Substitutions in a two-helix minibinder against a Propionibacterium Fic/DOC family protein

A tryptophan in a loop between two helices marks the site considered here, on a Fic/DOC family protein from Propionibacterium. Methionines, a leucine and a valine form a nonpolar patch beside it, and both helices carry acidic residues. The steps below compare variants of a 63-residue minibinder, each made from the running best and judged against it. All structures and outcomes are computational predictions, and none has been checked by experiment.

Target sequence: MTVEITWEQCQRIYSQQVHAGLLLDEGKLRGALCAPFLGFDGHEAHPTLPGKAAKLIAAVATAHAYRDGNKRLAWHLGVAFLELNGLLVVAEQEDAANAVLMVVMNVWRNEELAEWLIEHTEMIRAE

Starting binder sequence: MSAREIKRELRIFMKNVERLVLEILMKLKKDGSKEAEKEAAEVKAGYRVIRRAYRKAMDILSQ

This is the structural model for those sequences.
């Protein structure tokens, strides 16, 4: 069972980890938070945890819901989502920032970001 | 040089290529001209060739 990021958790992360400006469009942010879990007729659009995290990051980073800090928020949400689901992200800050930019600049698709996340995550509890 | 050492060097090389690609693309985005957009598409296409070769090399070195 996949644990989802709640609206309240998103707001807390923004205030504590980003704190860069005003929320301009709540609807866009809520849509971006739901995007990883969309499906049709019982089929998930993003069936894997790294795939869901990649979609979450891409959707939040490009939604422009806040005036500033959307890429930083996207990254922190992706990390938090993976941690809630048992995966620890292990990456240098510069490498993580560049990975987000690769998607935002349309150099990578979500699949490339998911592959990158697979390479930069570890199981939190293997036992 | 071991396969593990070669893989490490290729990862460093790719990170440097990706950093350069991002720098170029950000400058072309600021330009905003049709010529800059065309150049950006060409840079992305060239990067994708390099990335495919890198992934293939990493797969071979992991066997």
């Amino acid at each position: 069972m996949t644990v989802e990021i709640t609206w309240e958790q998103c707001q807390r992360i923004y205030s504590q980890q980003v704190h860069a400006g005003l929320l301009l469009d709540e609807g866009k942010l809520r849509g971006a938070l739901c995007a990883p879990f969309l499906g049709f007729d019982g089929h998930e659009a993003h069936p894997t945890l790294p795939g869901k995290a990649a979609k979450l990051i891409a959707a939040v980073a490009t939604a422009h819901a806040y005036r500033d800090g959307n890429k930083r928020l996207a990254w922190h949400l992706g990390v938090a989502f993976l941690e809630l689901n048992g995966l620890l992200v292990v990456a240098e800050q510069e490498d993580a920032a560049n990975a987000v930019l690769m998607v935002v600049m349309n150099v990578w698709r979500n699949e490339e970001l998911a592959e990158w996340l697979i390479e930069h995550t570890e199981m939190i509890r293997a036992e | 040089m071991s396969a593990r050492e070669i893989k490490r060097e290729l990862r460093i090389f790719m990170k440097n290529v990706e950093r350069l690609v991002l720098e170029i693309l950000m400058k072309l985005k600021k330009d905003g001209s049709k010529e800059a957009e065309k150049e950006a598409a060409e840079v992305k296409a060239g990067y994708r060739v390099i990335r495919r070769a890198y992934r293939k090399a990493m797969d071979i070195l992991s066997q």

In the starting model, binder helix 1 lies against target E94, D95, N98, L101 and M102. Binder helix 2 also reaches M102, follows the loop that holds the tryptophan, W108, and meets target E112, E115 and E119. Every substitution is in the binder.

Step 1. E18N replaces a helix 1 glutamate that rests against target M102. Computed binding goes up, and the variant becomes the running best. The asparagine keeps the contact with M102, while binder Y54 gains a hydrogen bond to target E119. A short, neutral amide probably costs less than a carboxylate to place beside a methionine, especially on an acidic target surface.

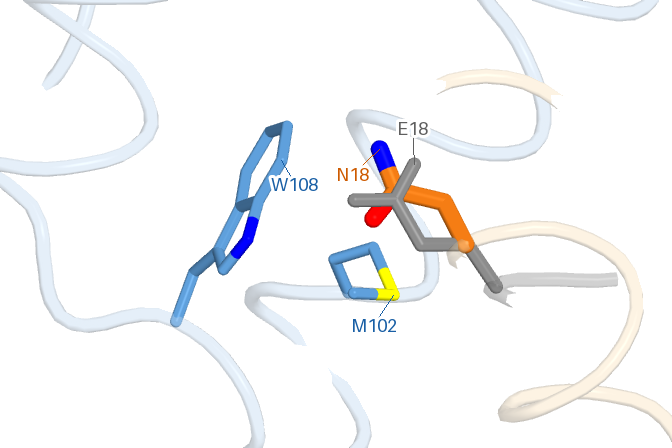
E18N beside target M102 and W108, with the old side chain in gray, the new one in orange and target residues in blue. Here and below, any dashes link polar atoms that lie close in one sampled model; the text follows the consensus of the predictions, so the two can differ.

Step 2. L22F puts an aromatic ring in place of the helix 1 leucine that nestles among target N98, L101 and M102. Predicted binding is much weaker, so the leucine stays. The variant cannot be placed on the target with confidence, which leaves no new contacts to interpret. The rigid ring may be too large for the space that leucine fills.

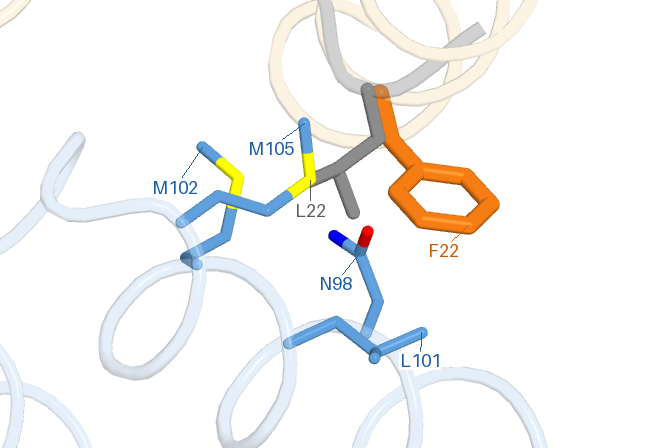
L22F with target N98, L101, M102 and M105.

Step 3. K15R/M26Q changes two helix 1 residues, a lysine salt-bridged to target D95 and a methionine touching target L101. Computed binding is essentially unchanged, and neither substitution is carried forward. The arginine preserves the salt bridge, and the glutamine lies against target M105 instead of L101. Keeping the charge while trading one contact for another plausibly leaves the balance where it was.

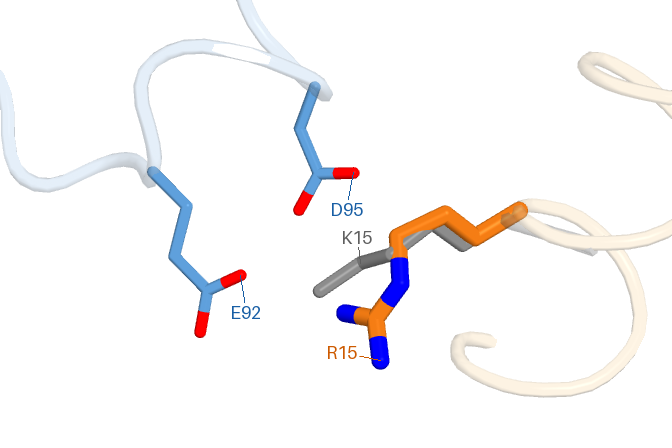
K15R near target E92 and D95.

Step 4. R19T/Y47M alters both helices. Binder R19, on helix 1, only grazes target E94 and N98, whereas Y47, on helix 2, lies against target M102, V107 and W108 and hydrogen-bonds to the tryptophan. The pair is expected to hurt and is dropped. The threonine hydrogen-bonds to N98, but the methionine keeps only V107 of the tyrosine's partners, and binder M26 leaves target L101. Gains elsewhere, including a salt bridge from binder K15 to target E92, do not compensate. Loss of the tyrosine is a likely cause, although the two substitutions cannot be separated here.

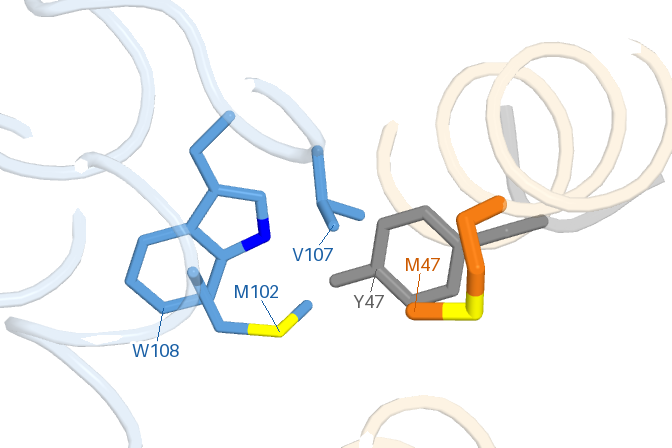
Y47M against target M102, V107 and W108.

Step 5. N18Q/Y47M lengthens the amide that touches target M102 and again replaces the tyrosine spanning target M102, V107 and W108. Computed binding goes down sharply, and the running best stands. The glutamine reaches M102 and W108, while the methionine touches M102 and V107 without the hydrogen bond to W108. The larger loss than in step 4 suggests that extra length at position 18 is unwelcome, but neither substitution is tested alone.

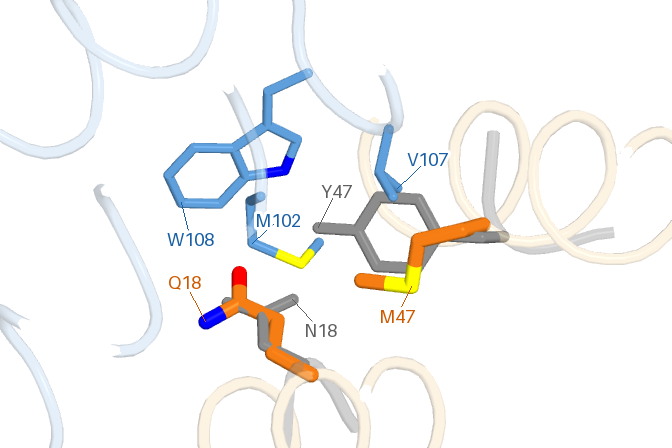
N18Q/Y47M with target M102, V107 and W108.

Step 6. N18W exchanges the asparagine beside target M102 for a tryptophan. Predicted binding is far weaker, and the asparagine is retained. The indole touches target M102, W108 and W116, but contacts on binder helix 2 rearrange: R51 and R55 form salt bridges with target E112 instead of E115 and E119, and Y54 loses its hydrogen bond to E119. Bulk at position 18 seems to add local contact at the expense of how the other helix sits.

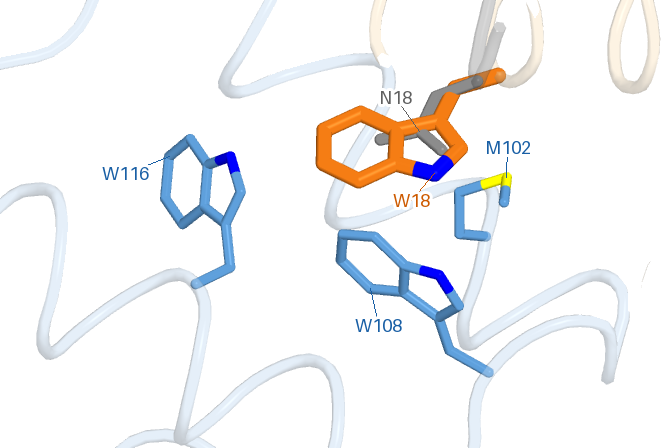
N18W among target M102, W108 and W116.

Step 7. N18W/L22W places tryptophans on successive turns of helix 1, where the asparagine touches target M102 and the leucine touches target N98, L101 and M102. The combination is expected to hurt greatly and is not kept. No reliable bound arrangement emerges. Crowding is a reasonable inference, since a large ring at either position alone also lowers computed binding.

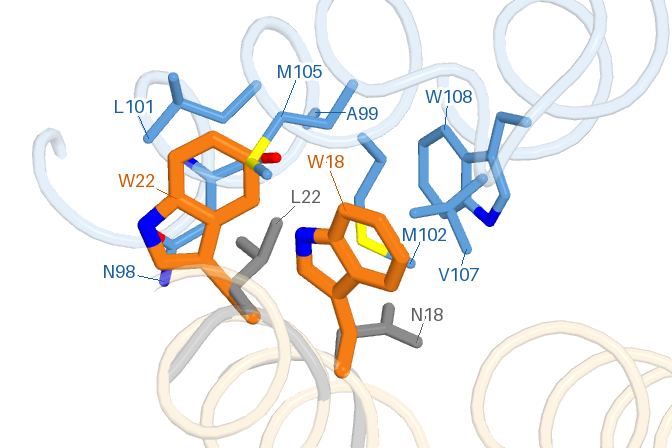
N18W/L22W laid onto the earlier design's pose, near target N98, L101, M102, M105 and W108.

Step 8. R19F removes the helix 1 arginine that makes only light contact with target E94 and N98. Computed binding goes down, so the arginine remains. The phenylalanine brushes the same residues, and the contacts therefore do not explain the loss. Longer-range attraction between the arginine and the acidic surface may contribute.

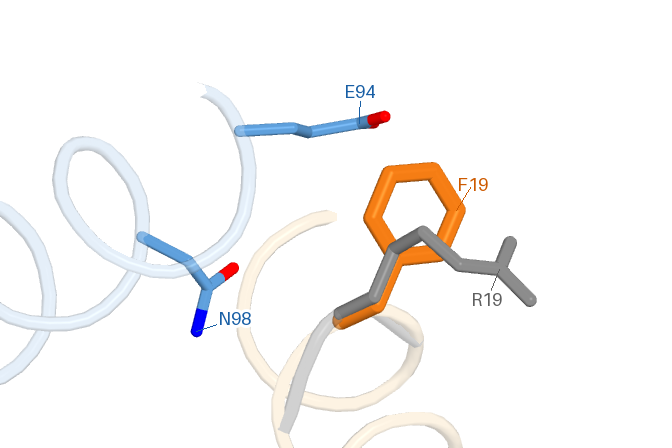
R19F next to target E94 and N98.

Step 9. L22S puts a small polar residue in place of the leucine seated on target N98, L101 and M102. Predicted binding is weaker, and the running best is unchanged. The serine hydrogen-bonds to N98 but gives up the nonpolar contacts, and gains elsewhere, such as a salt bridge from binder R19 to target D95, do not make up for them. Together with step 2, this suggests that position 22 needs a hydrophobic side chain of moderate size.

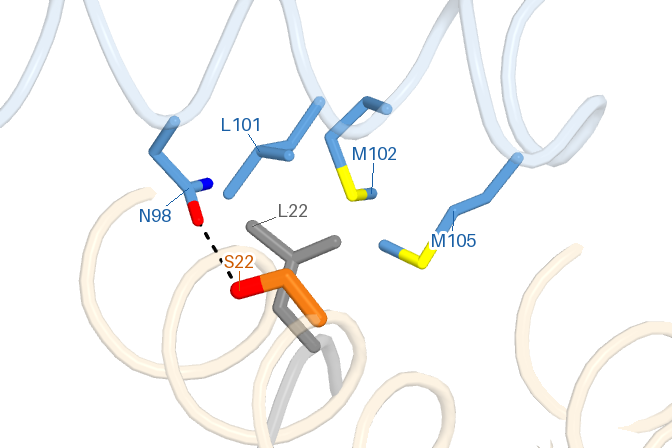
L22S facing target N98, L101, M102 and M105.

Step 10. R51Y replaces a helix 2 arginine that lies along target E112 and forms a salt bridge with target E115. The substitution is expected to help, and it joins E18N in the running best. The tyrosine stays against E112 and hydrogen-bonds to E115, while binder V21 comes into contact with target V107. Its ring may offer a firmer surface than the flexible arginine while the hydroxyl preserves a polar link.

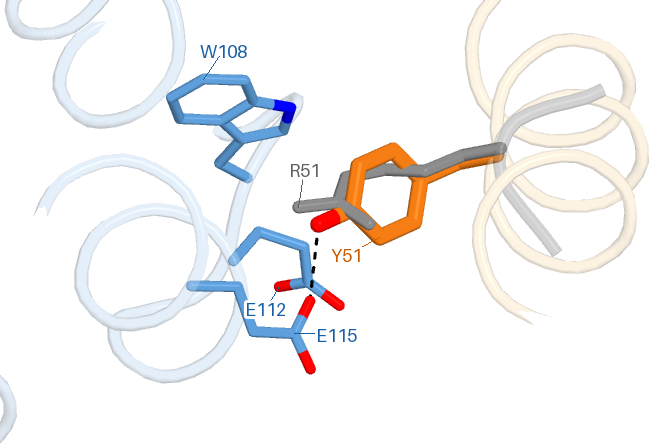
R51Y with target W108, E112 and E115.

Step 11. I6M changes an isoleucine near the start of helix 1 that has no consistent contact with the target. Computed binding holds about level, and the substitution is left out. The methionine also stays clear of the target, which probably accounts for the result. Elsewhere, binder R48 pairs with target E112 but approaches the like-charged target R109, and binder V21 loses its contact with V107.

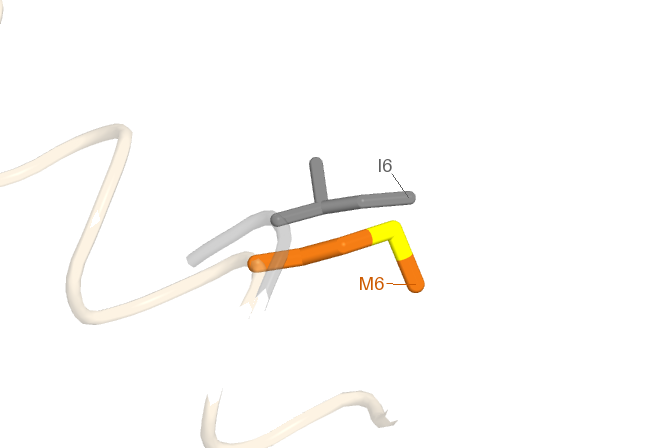
I6M, with no target residue close enough to be drawn.

Step 12. K15N/R48M replaces the helix 1 lysine paired with target D95 and a helix 2 arginine that lacks a steady partner in the running best. Predicted binding is stronger, and both substitutions are carried forward. The asparagine sits against D95 and hydrogen-bonds to target D95, W116 and H120, while the methionine rests on target E112. Binder R11 gains a salt bridge with target E119, although some contacts lapse, including the hydrogen bond from binder Y54. The short amide may help by linking both target helices, but the gain belongs to the pair and cannot be assigned to either member.

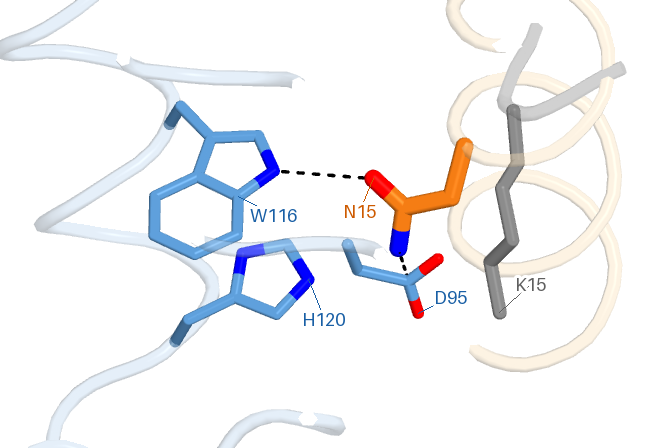
K15N among target D95, W116 and H120.

Step 13. K44R changes a helix 2 lysine that hydrogen-bonds to the backbone of target M105 and touches target V107. There is no appreciable change in computed binding, so the lysine stays. The arginine keeps the backbone hydrogen bond but not the V107 contact. Either long, basic side chain appears adequate here.

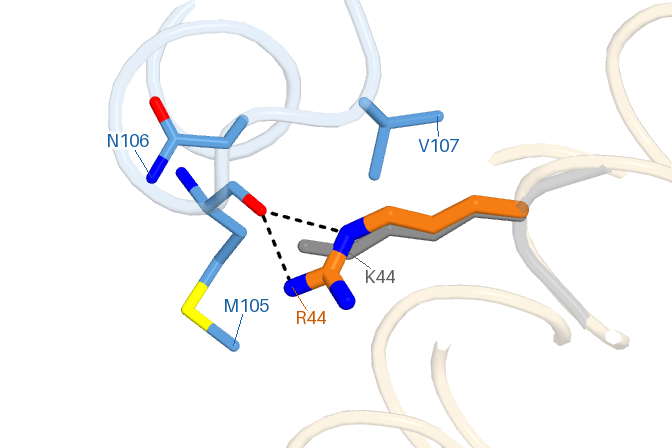
K44R beside target M105, N106 and V107.

Step 14. R11K/R52K converts two arginines to lysine. Binder R11, on helix 1, is salt-bridged to target E119, while R52, on helix 2, has no lasting target contact. Predicted binding is about the same, and the pair is not adopted. Binder K11 lies against target E119 and H120 and hydrogen-bonds to the E119 backbone, and K52 remains without a partner. The new contacts may roughly offset the lost salt bridge.

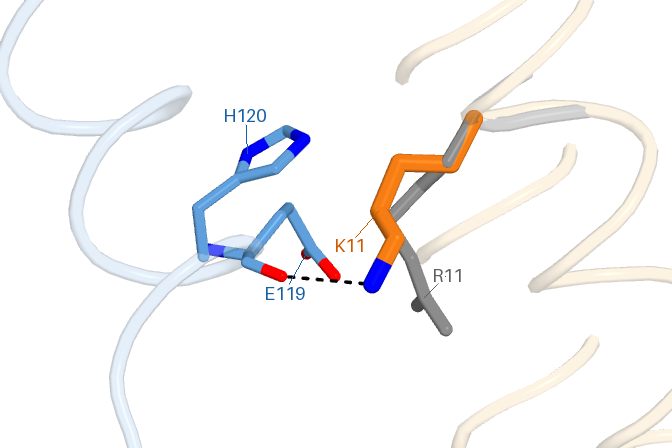
R11K near target E119 and H120.

Step 15. N18D turns the amide next to target M102 into a carboxylate of nearly the same size. Computed binding goes down steeply, and the variant is discarded. The binder is modelled in a different pose, with its aspartate touching target T48 and hydrogen-bonding to the backbone of target L49. Because the shape hardly changes, negative charge is the likely cause, in agreement with step 1.

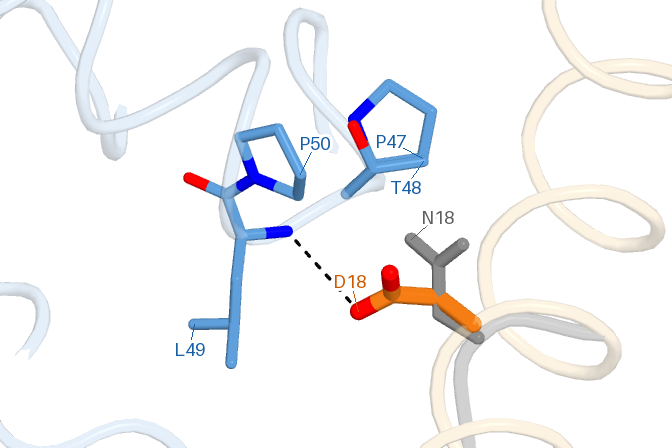
N18D with the old binder laid onto the new pose, near target P47, T48, L49 and P50.

Step 16. K44S shortens the lysine that reaches target V107 and the backbone of target M105. This is expected neither to help nor to hurt, and the running best keeps its lysine. The serine only skims V107, the backbone hydrogen bond is gone, and binder L22 loses contact with M105. That hydrogen bond apparently contributes little, perhaps because water can replace it.

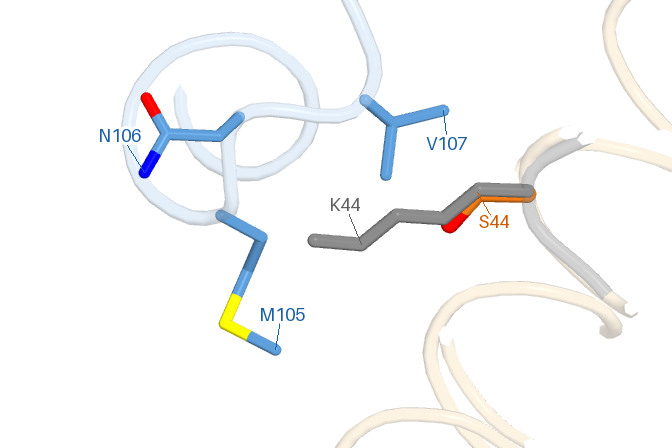
K44S with target M105, N106 and V107.

Step 17. N15Y replaces the asparagine that hydrogen-bonds to target D95, W116 and H120. Predicted binding is weaker, so the substitution is set aside. The tyrosine lies against target E94 and D95 and hydrogen-bonds to E94, while binder R11 and M58 no longer rest on target E119. The ring is probably too large to take the amide's place between the target helices.

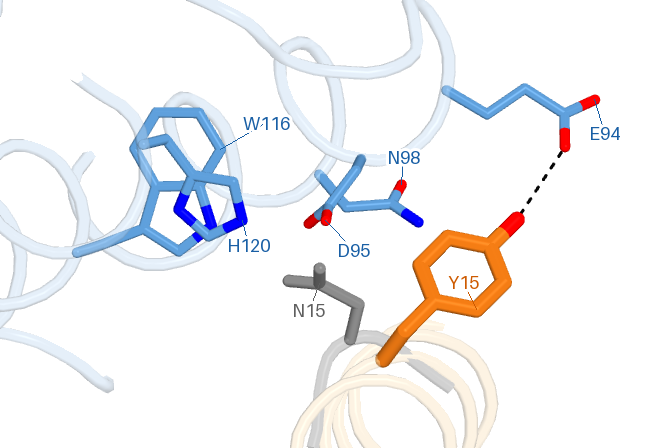
N15Y with target E94, D95, N98, W116 and H120.

Step 18. N15W/M58K changes the same hydrogen-bonding asparagine along with a helix 2 methionine that touches target E119. Computed binding goes down by a wide margin, and neither substitution is kept. The tryptophan lies on target E94 and D95 without the asparagine's hydrogen bonds. The lysine forms a salt bridge with E119, but binder R11 loses its own. Bulk at position 15 is a plausible cause, as in step 17, though M58K may share the responsibility.

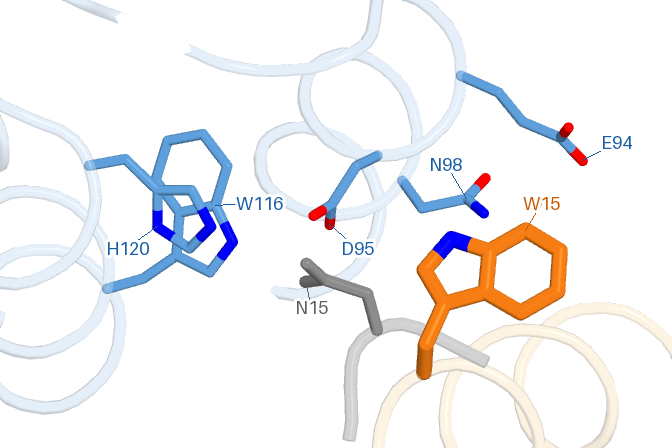
N15W near target E94, D95, N98, W116 and H120.

The best design overall is that of step 12, which carries K15N/N18/R48M/R51Y chemistry through the substitutions K15N, E18N, R48M and R51Y. Its predicted binding is far stronger than that of the starting design, and its interface is modelled with confidence.

Final binder sequence: MSAREIKRELRIFMNNVNRLVLEILMKLKKDGSKEAEKEAAEVKAGYMVIYRAYRKAMDILSQ

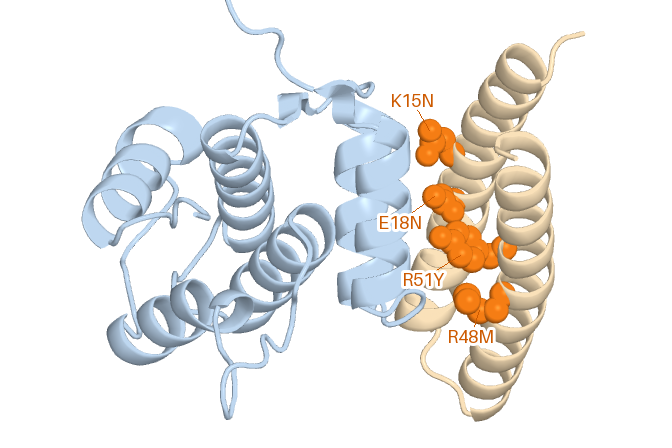
The whole final complex, with the target in pale blue, the binder in pale orange and side chains that differ from the start as orange spheres.

Against this target, the predictions favor closely fitting side chains on binder helix 1. Position 22 does best with leucine against target N98, L101, M102 and M105, and position 18 with a short, neutral amide beside M102. Asparagine at position 15 links target D95, W116 and H120. The changes to avoid are aromatic rings at any of these positions, negative charge at 18, serine at 22 and phenylalanine in place of the arginine at 19.

On helix 2, the predictions favor tyrosine at 51 against target W108, E112 and E115. They also favor tyrosine at 47, over target M102 and V107 and hydrogen-bonded to W108, and methionine at 48 against E112, although both preferences rest on paired substitutions. Binder R11 and R55 complement the target's acidic E119, with R55 also reaching E115, while positions 6, 26, 44 and 52 tolerate the changes tried. Overall, the models favor a snug, uncharged center over the nonpolar patch, with hydrogen-bonding and basic side chains facing the acids around it.